# Reading a Basic, Patchy Surface: A Minibinder Against a DUF1697 Domain

How does a small protein hold a surface that is greasy in one spot and positively charged in the next? That is the problem here. The target is a DUF1697 domain-containing protein from Pseudomonadota, and the sequence shown may be only one domain of it. The site offers nonpolar footholds at Val26, Met115, Leu156 and Pro163. Around them sit basic side chains: Arg22, Lys28, Arg29, Lys168, Arg177 and Arg180. Between them run loops and strands whose backbone can hydrogen-bond.

The binder has 65 residues, and most of its contacts come from helix 2 and the long loop after it. In the starting design, Asp24 pairs with the target's Lys168, Asp43 with Arg180 and Asp45 with Arg177, while Leu46 and Leu48 lie on Pro163. All structures and binding outcomes in this talk are calculated, not measured, and only experiments could confirm them.

Target sequence: MPRPATPANPTSSAPQCVMLLRAINVGKRQLPMAALRELAGTLGFAHARTHLASGNLVAQVSGASDAAAKRLEQAITEHFGFHSDVIVRSADQWLRYLADNPFAKASAAEPNRVMLLLAKQAPAAQAAARLSERAVAGERIQAVRDGLWIHFPEGLGTSKLTPNLIDKSVGAPATARNWRTMQALAQMLSA

Starting binder, our first reference: MSAEDFTKEEKEEIKEAAKKLSLDELIDFSQMVYMKKMAKNPDQDLNLLTDPKSVEELKKELFGV

Modelled complex:
Amino acid sequence: MPRPATPANPTSSAPQCVMLLRAINVGKRQLPMAALRELAGTLGFAHARTHLASGNLVAQVSGASDAAAKRLEQAITEHFGFHSDVIVRSADQWLRYLADNPFAKASAAEPNRVMLLLAKQAPAAQAAARLSERAVAGERIQAVRDGLWIHFPEGLGTSKLTPNLIDKSVGAPATARNWRTMQALAQMLSA
Amino acid sequence: MSAEDFTKEEKEEIKEAAKKLSLDELIDFSQMVYMKKMAKNPDQDLNLLTDPKSVEELKKELFGV
């Protein structure tokens, strides 16, 4: 018997995207992943799946993905009482980031030490240079479209590239995920 | 990030280090403590939102002012 659930999914031909939620599940900003998946469903996102409590959502969305991300932001505010910027990328953009990773050897060896920071708008032109000035533990920063790759060769625990410094340098809402998470999300896009 | 993200021991460490710190230095110190904590959990993603109101609440909780 063929599996009717796959053909019965009305958005199975809709493009997939990755949505990264900024700064959830820290402090008072609590948003359980089951609640996030349920909320995405009420917005008409198909096959919504999450990865980790940091707020990584993969789903099929109809229409403009930026508009879908804004609807999710509004729904989060309405249902949970705080604002979270939602950074959205298409499946093709996501796979392009993986293919263009400038730190491939470090990523293979220590995937938790390579991060991609993605921004809602282009980071400030000087962001990579300003962060490099504070990279006292051998960190390397390389700009890409609407984001920054960051390699932490000594790990996060000795780095002075704090969230506050990164926010000030980038000047646009952004969030970062490590290479292990990026690969997991790519696998979810293939499922 | 907020005071709820820190253990009692971490809050005491922040209090001792922060006796001579400006608000910006307190934010940076608190975030370095948090990053050391995140390094022990390699699957935890970095959250980048920090706002001055959250830091003022942390200061009040840790220093009682």

## 1. Gln44→Phe

The first mutation is Gln44→Phe, in the loop after helix 2. Predicted affinity: a gain. The mutant becomes the reference. Gln44 hardly meets the target, grazing Asn178. Phe44 lies against the target's Leu156, and its backbone hydrogen-bonds to Asn178. A few neighbouring contacts loosen, including that of the binder's Met38 with Leu156. The likely reason is that a large aromatic side chain suits a nonpolar neighbour better than a polar amide does.

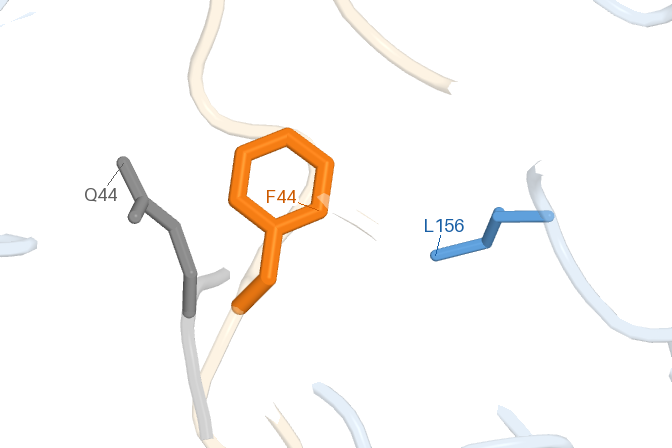
Gln44→Phe, with the old side chain in gray, the new one in orange and the target's Leu156 in blue. Throughout, dashed lines are the polar contacts of just the one model drawn; some don't hold up in repeat predictions, and the text doesn't count them.

## 2. Glu4→Ala, Ala39→Ile and Leu49→Ile

Three mutations arrive together: Glu4→Ala near the N-terminus, Ala39→Ile at the end of helix 2, and Leu49→Ile in the long loop. This mutant likely ranks far below the reference as a binder, so the reference stays. In the reference, Glu4 rests on Lys28, Ala39 on Leu156, and Leu49 on Arg22, Ala23 and Arg29. The model finds no trustworthy placement for the mutant, so there are no new contacts to read. Losing the acid beside Lys28 may hurt, but the three changes cannot be separated.

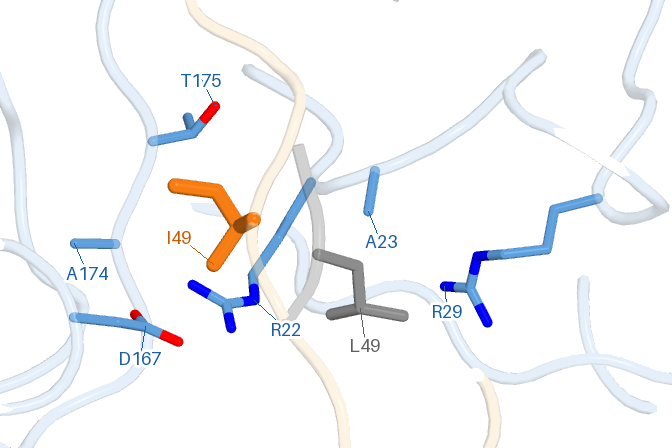
Leu49→Ile, shown with the target's Arg22, Ala23, Arg29, Asp167, Ala174 and Thr175.

## 3. Ser2→Thr and Met35→Trp

Next come Ser2→Thr, near the N-terminus, and Met35→Trp, in the middle of helix 2. Upon this pair of mutations, the complex is predicted to form far less readily, and the reference is kept. Ser2 only grazes Gly27 and Lys28, whereas Met35 sits on Leu156. Again the mutant has no dependable modelled pose. Tryptophan is much bulkier than methionine and may not fit here, though the threonine came with it and shares the suspicion.

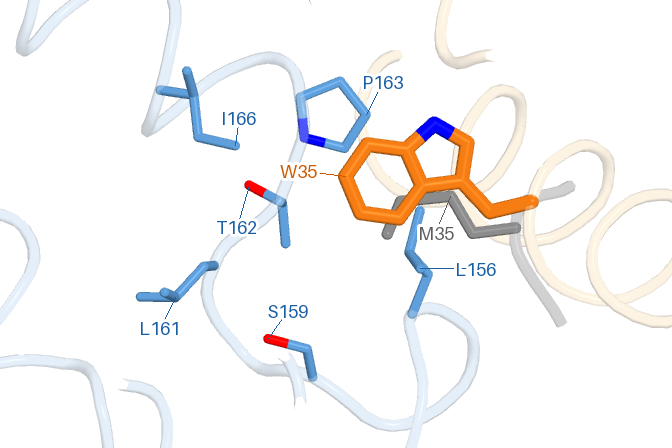
Met35→Trp, shown with the target's Leu156, Ser159, Leu161, Thr162, Pro163 and Ile166.

## 4. Leu49→Pro

Now a single mutation in the long loop, Leu49→Pro. Carrying it, the binder is predicted to be essentially unchanged in binding, and the reference does not move. Leu49 touches Arg22, Ala23 and Arg29. Pro49 keeps Ala23 and Arg29 and exchanges Arg22 for Val26. Nearby, the binder's Thr50 gains a hydrogen bond to Arg22, while Asp5 loses its bond to the backbone of Gly27. The gains and losses plausibly cancel, since proline is still a nonpolar side chain.

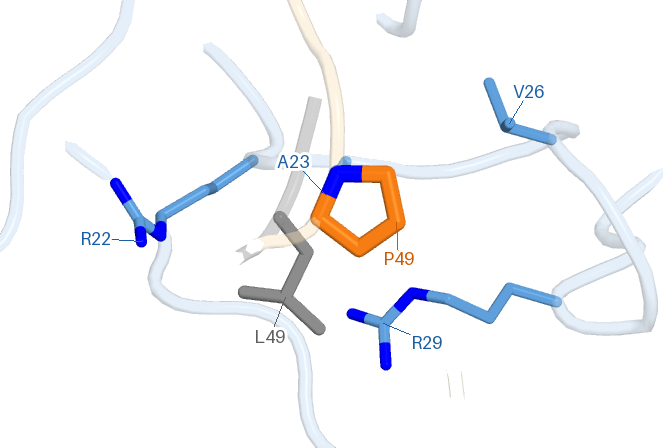
Leu49→Pro, shown with the target's Arg22, Ala23, Val26 and Arg29.

## 5. Phe44→Leu

Back to position 44, with Phe44→Leu. Predicted affinity: a large loss. The reference keeps Phe44, which covers Leu156 while its backbone bonds to Asn178. The leucine mutant yields no pose worth trusting, so its own contacts are unknown. Leucine is nonpolar too, so greasiness alone does not seem to be enough; the size or aromaticity of phenylalanine probably matters.

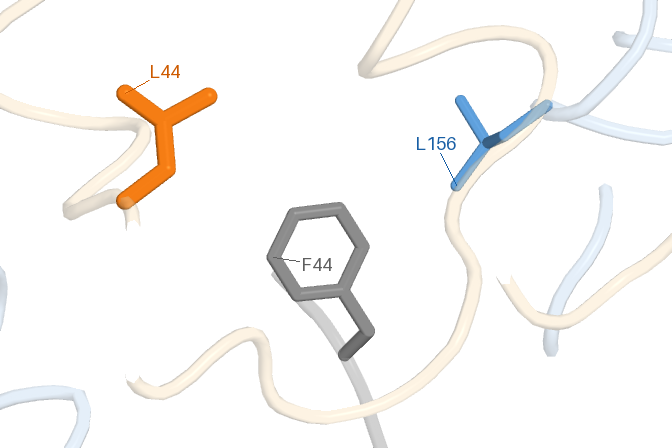
Phe44→Leu, laid onto the earlier design's pose, with the target's Leu156.

## 6. Leu49→Pro and Thr50→Ser

Leu49→Pro returns, this time with its neighbour changed as well, Thr50→Ser. This mutant likely ranks above the reference as a binder, and both mutations are carried forward. Pro49 makes the same contacts as when it was alone. Thr50 had leaned on Pro163 and Asn164 and bonded to Asp167. Ser50 keeps the Asp167 bond and adds one from its side chain to the backbone of Asn164. The binder's Asn47 also reaches the backbone of Leu21, and Asp51 pairs with Arg29, though Asp45 loses its pairing with Arg177. Because proline alone brought no change, the serine appears to matter, at least beside Pro49; the smaller side chain may sit closer to the backbone.

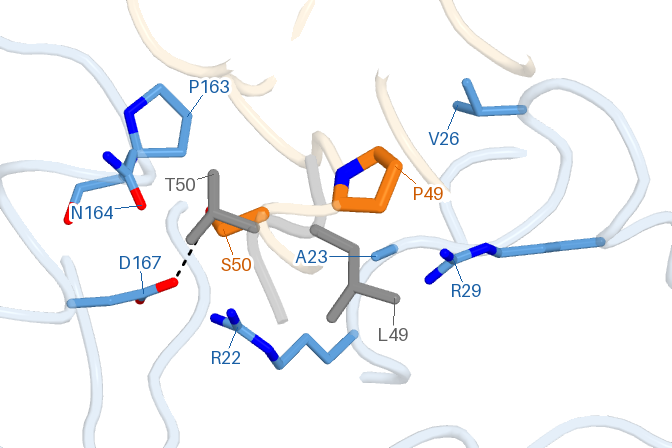
Leu49→Pro and Thr50→Ser, shown with the target's Arg22, Ala23, Val26, Arg29, Pro163, Asn164 and Asp167.

## 7. Ile27→Leu, Ser30→Val and Ala39→Asn

Three mutations on helix 2: Ile27→Leu, Ser30→Val and Ala39→Asn. Upon them, the complex is predicted to form more readily, and all three join the reference. Leu27 stays on Asn164, just as Ile27 did, and position 30 has no lasting contact with the target before or after. Position 39 changes most. Ala39 only touched Leu156, while the Asn39 side chain hydrogen-bonds to the backbone of Leu156 and Gly157. Elsewhere, Asp45 regains Arg177 and Glu61 pairs with Lys28, while Asp51 and Glu57 let go of Arg29. A polar amide meeting exposed backbone is an attractive explanation, but the gain belongs to the set.

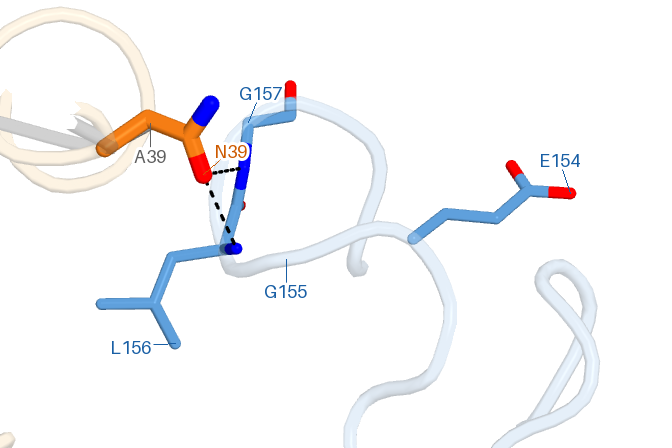
Ala39→Asn, shown with the target's Glu154, Gly155, Leu156 and Gly157.

## 8. Lys8→Glu

Lys8→Glu lies on helix 1, away from the interface. Carrying it, the binder is predicted to be improved in binding, and Glu8 enters the reference. Neither side chain has a steady contact with the target. The only change seen is that the binder's Tyr34 now reaches Val26, so contacts explain little. Replacing a positive charge with a negative one could favour approach to a basic surface, but that is a guess from charge alone.

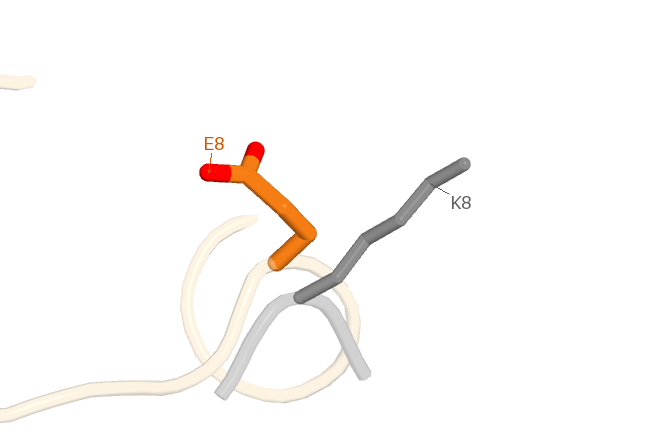
Lys8→Glu, with no target residue close enough to be drawn.

## 9. Asn39→Ala, Leu46→Ile and Ser50→Thr

This mutant carries Asn39→Ala, Leu46→Ile and Ser50→Thr. Predicted affinity: a large loss. The reference stands. Ala39 gives up the hydrogen bonds to the backbone of Leu156 and Gly157 and merely touches Leu156. Ile46 keeps Met115 and Pro163 and adds Phe152 and Leu156. Thr50 keeps Arg22 and Asp167 but loses its bond to the backbone of Pro163. The lost hydrogen bonds are a reasonable suspect, though no single change can be blamed.

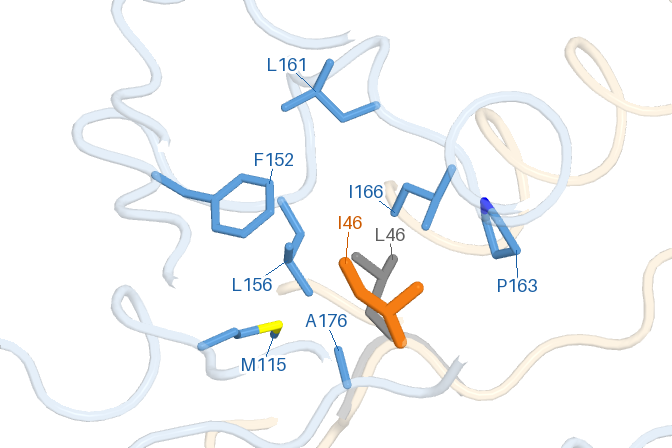
Leu46→Ile, shown with the target's Met115, Phe152, Leu156, Leu161, Pro163, Ile166 and Ala176.

## 10. Tyr34→Trp

Tyr34→Trp stands alone, on helix 2. The mutant likely ranks below the reference as a binder, so Tyr34 remains. Both side chains rest on Val26. What disappears lies elsewhere: the binder's Met1 leaves Val26, and Asp45 no longer packs against Thr181. The bulkier tryptophan may crowd its surroundings.

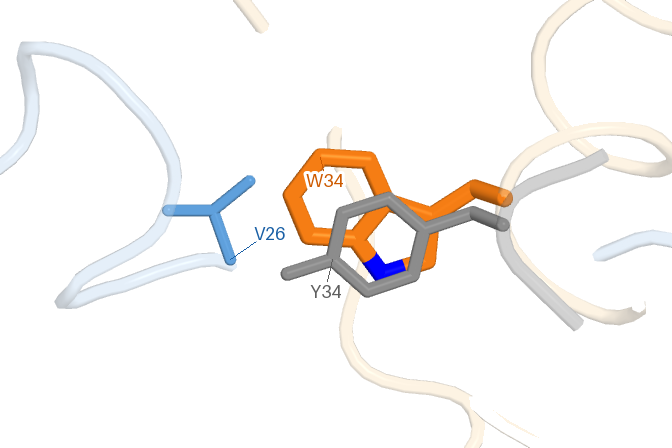
Tyr34→Trp, shown with the target's Val26.

## 11. Met1→Gln and Leu27→Tyr

Here Met1→Gln, at the very start of the chain, is paired with Leu27→Tyr on helix 2. Upon these mutations, the complex is predicted to form far less readily, and the reference holds. Met1 sits on Val26; Gln1 finds no lasting partner. Leu27 sits on Asn164; Tyr27 only grazes it. Tyr34 also leaves Val26, and Glu61 loses Lys28. Swapping a nonpolar side chain for a polar one beside Val26 may contribute, but the two changes stay entangled.

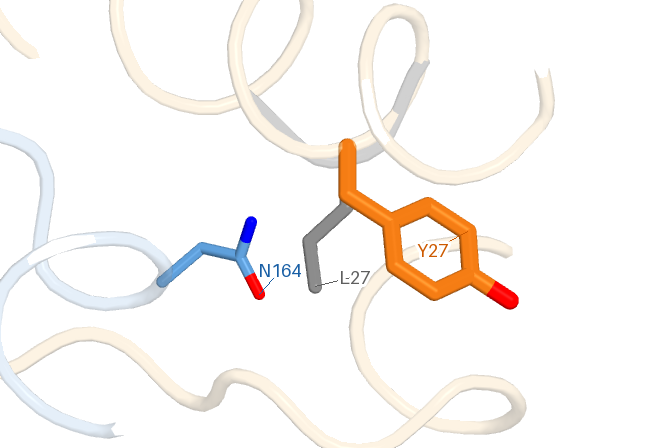
Leu27→Tyr, shown with the target's Asn164.

## 12. Asn39→Tyr and Asn47→Tyr

Two asparagines become tyrosines: Asn39→Tyr at the end of helix 2 and Asn47→Tyr in the loop. Carrying both, the binder is predicted to be impaired in binding, and the reference is unchanged. Tyr39 still touches Gly157 but loses the hydrogen bonds to the backbone of Leu156 and Gly157. Asn47 had bonded to Thr175 and to the backbone of Leu21, Ala23 and Ser54. Tyr47 trades those bonds for broad packing that includes Arg22, Pro163 and Ile166. Greater contact area may not repay the lost hydrogen bonds.

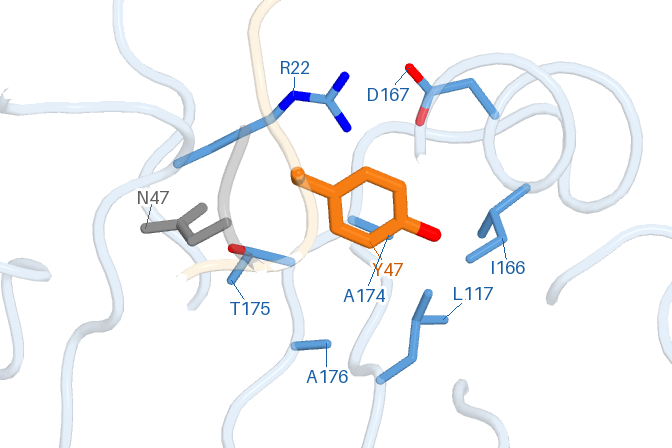
Asn47→Tyr, shown with the target's Arg22, Leu117, Ile166, Asp167, Ala174, Thr175 and Ala176.

## 13. Asn39→Tyr

Now Asn39→Tyr by itself. Predicted affinity: a large loss, and Asn39 stays. As before, Tyr39 rests on Gly157 without the backbone hydrogen bonds. Glu61 also loses Lys28, although Asp51 gains Arg29. With only one mutation, the cost can be assigned to this position, and the missing hydrogen bonds are the likely reason. The double mutant fell less far, so Tyr47 may partly compensate.

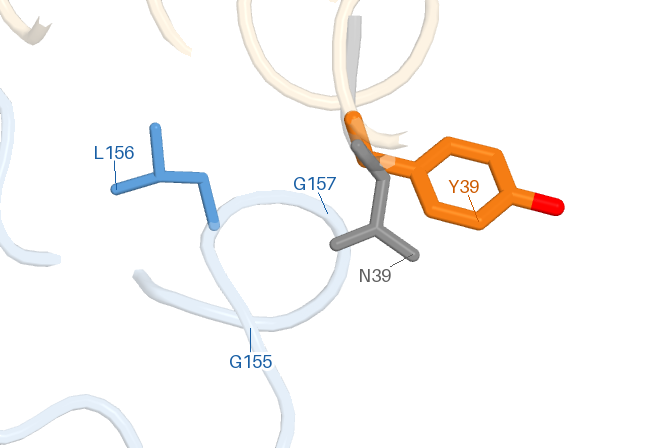
Asn39→Tyr, shown with the target's Gly155, Leu156 and Gly157.

## 14. Ser2→Gln, Phe44→Asn and Glu61→Gln

Three mutations are spread along the chain: Ser2→Gln, Phe44→Asn and, on helix 3, Glu61→Gln. The mutant likely ranks below the reference as a binder, which therefore stays. Gln2 has no steady contact. Asn44 still touches Leu156 and even adds a side-chain hydrogen bond to Asn178. Gln61 is neutral, so the salt bridge with Lys28 is gone. That lost charge pairing probably costs something, but its share is unknown.

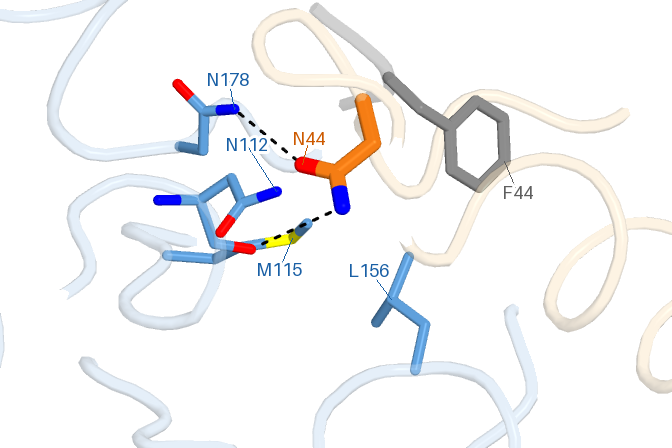
Phe44→Asn, shown with the target's Asn112, Met115, Leu156 and Asn178.

## 15. Leu46→Phe and Leu48→Glu

Two loop leucines change, Leu46→Phe and Leu48→Glu. Upon this pair, the complex is predicted to form far less readily, and both leucines are retained. Phe46 keeps Met115 and Pro163 and adds Leu156. Glu48 keeps Pro163 but loses Val26, and the backbone of Phe44 drops its bond to Asn178. A charged side chain is a poor match for Val26, which may be part of the trouble; Phe46 is not cleared.

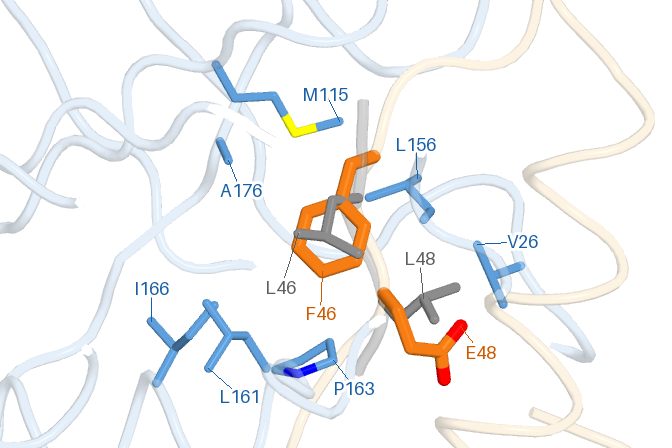
Leu46→Phe and Leu48→Glu, shown with the target's Val26, Met115, Leu156, Leu161, Pro163, Ile166 and Ala176.

## 16. Ser2→His

The last mutation is Ser2→His, near the N-terminus. Carrying it, the binder is predicted to be impaired in binding, and Ser2 stays. Ser2 grazes Gly27 and Lys28, while His2 packs firmly on both. The contacts alone would suggest the opposite result, so they do not explain this one.

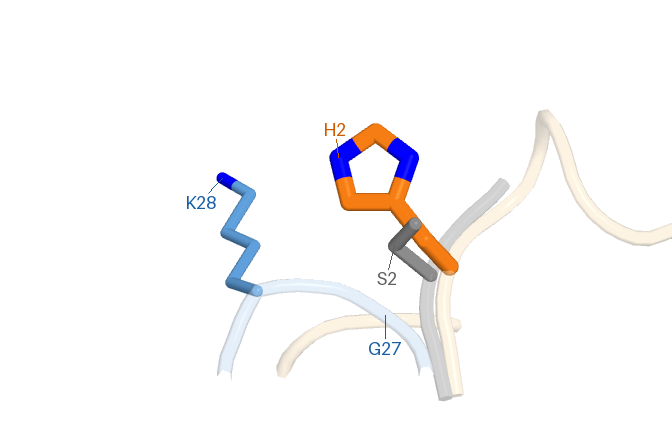
Ser2→His, shown with the target's Gly27 and Lys28.

The best design is therefore the reference set by Lys8→Glu, predicted to bind far better than the starting design. It carries Glu8, Leu27, Val30, Asn39, Phe44, Pro49 and Ser50.

Best design: MSAEDFTEEEKEEIKEAAKKLSLDELLDFVQMVYMKKMNKNPDFDLNLPSDPKSVEELKKELFGV

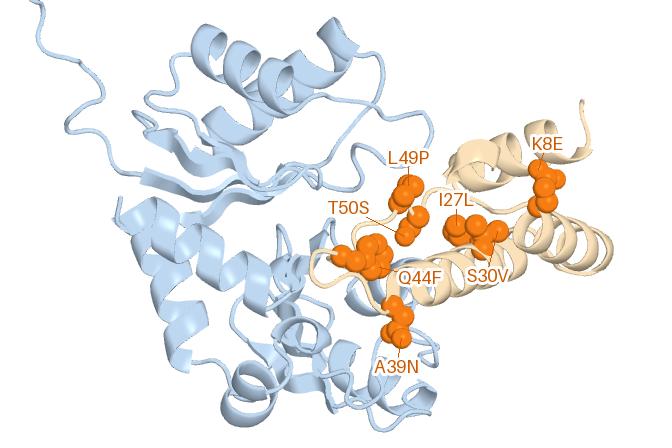
The whole complex, target in pale blue and binder in pale orange, with the side chains that differ from the start as orange spheres.

## What this target wants from a binder

The predictions favor a binder that works mainly through helix 2 and the loop after it. Position 44 wants phenylalanine against Leu156: glutamine ranked lower and leucine much lower, while asparagine was tried only in company. Position 39 wants asparagine, whose side chain reaches the backbone of Leu156 and Gly157. Tyrosine there is costly on its own; alanine and isoleucine look poor, but only in combinations.

Proline at 49 and serine at 50 are favored as a pair, with proline alone neutral. Leucines at 46 and 48 suit Met115, Val26 and Pro163, and the replacements tried there, always in company, fell far behind. Tyrosine is preferred to tryptophan at 34, and serine to histidine at 2.

Acids belong opposite the basic residues: Asp24 with Lys168, Asp43 with Arg180, Asp45 with Arg177 and Glu61 with Lys28. These pairings are seen in the model, but none was tested alone. Glutamate at 8 also helps, for reasons the contacts leave open.

What to avoid, then, is bulk added for its own sake. Several larger side chains touched as much of the target as before, or more, and were still predicted to bind less well.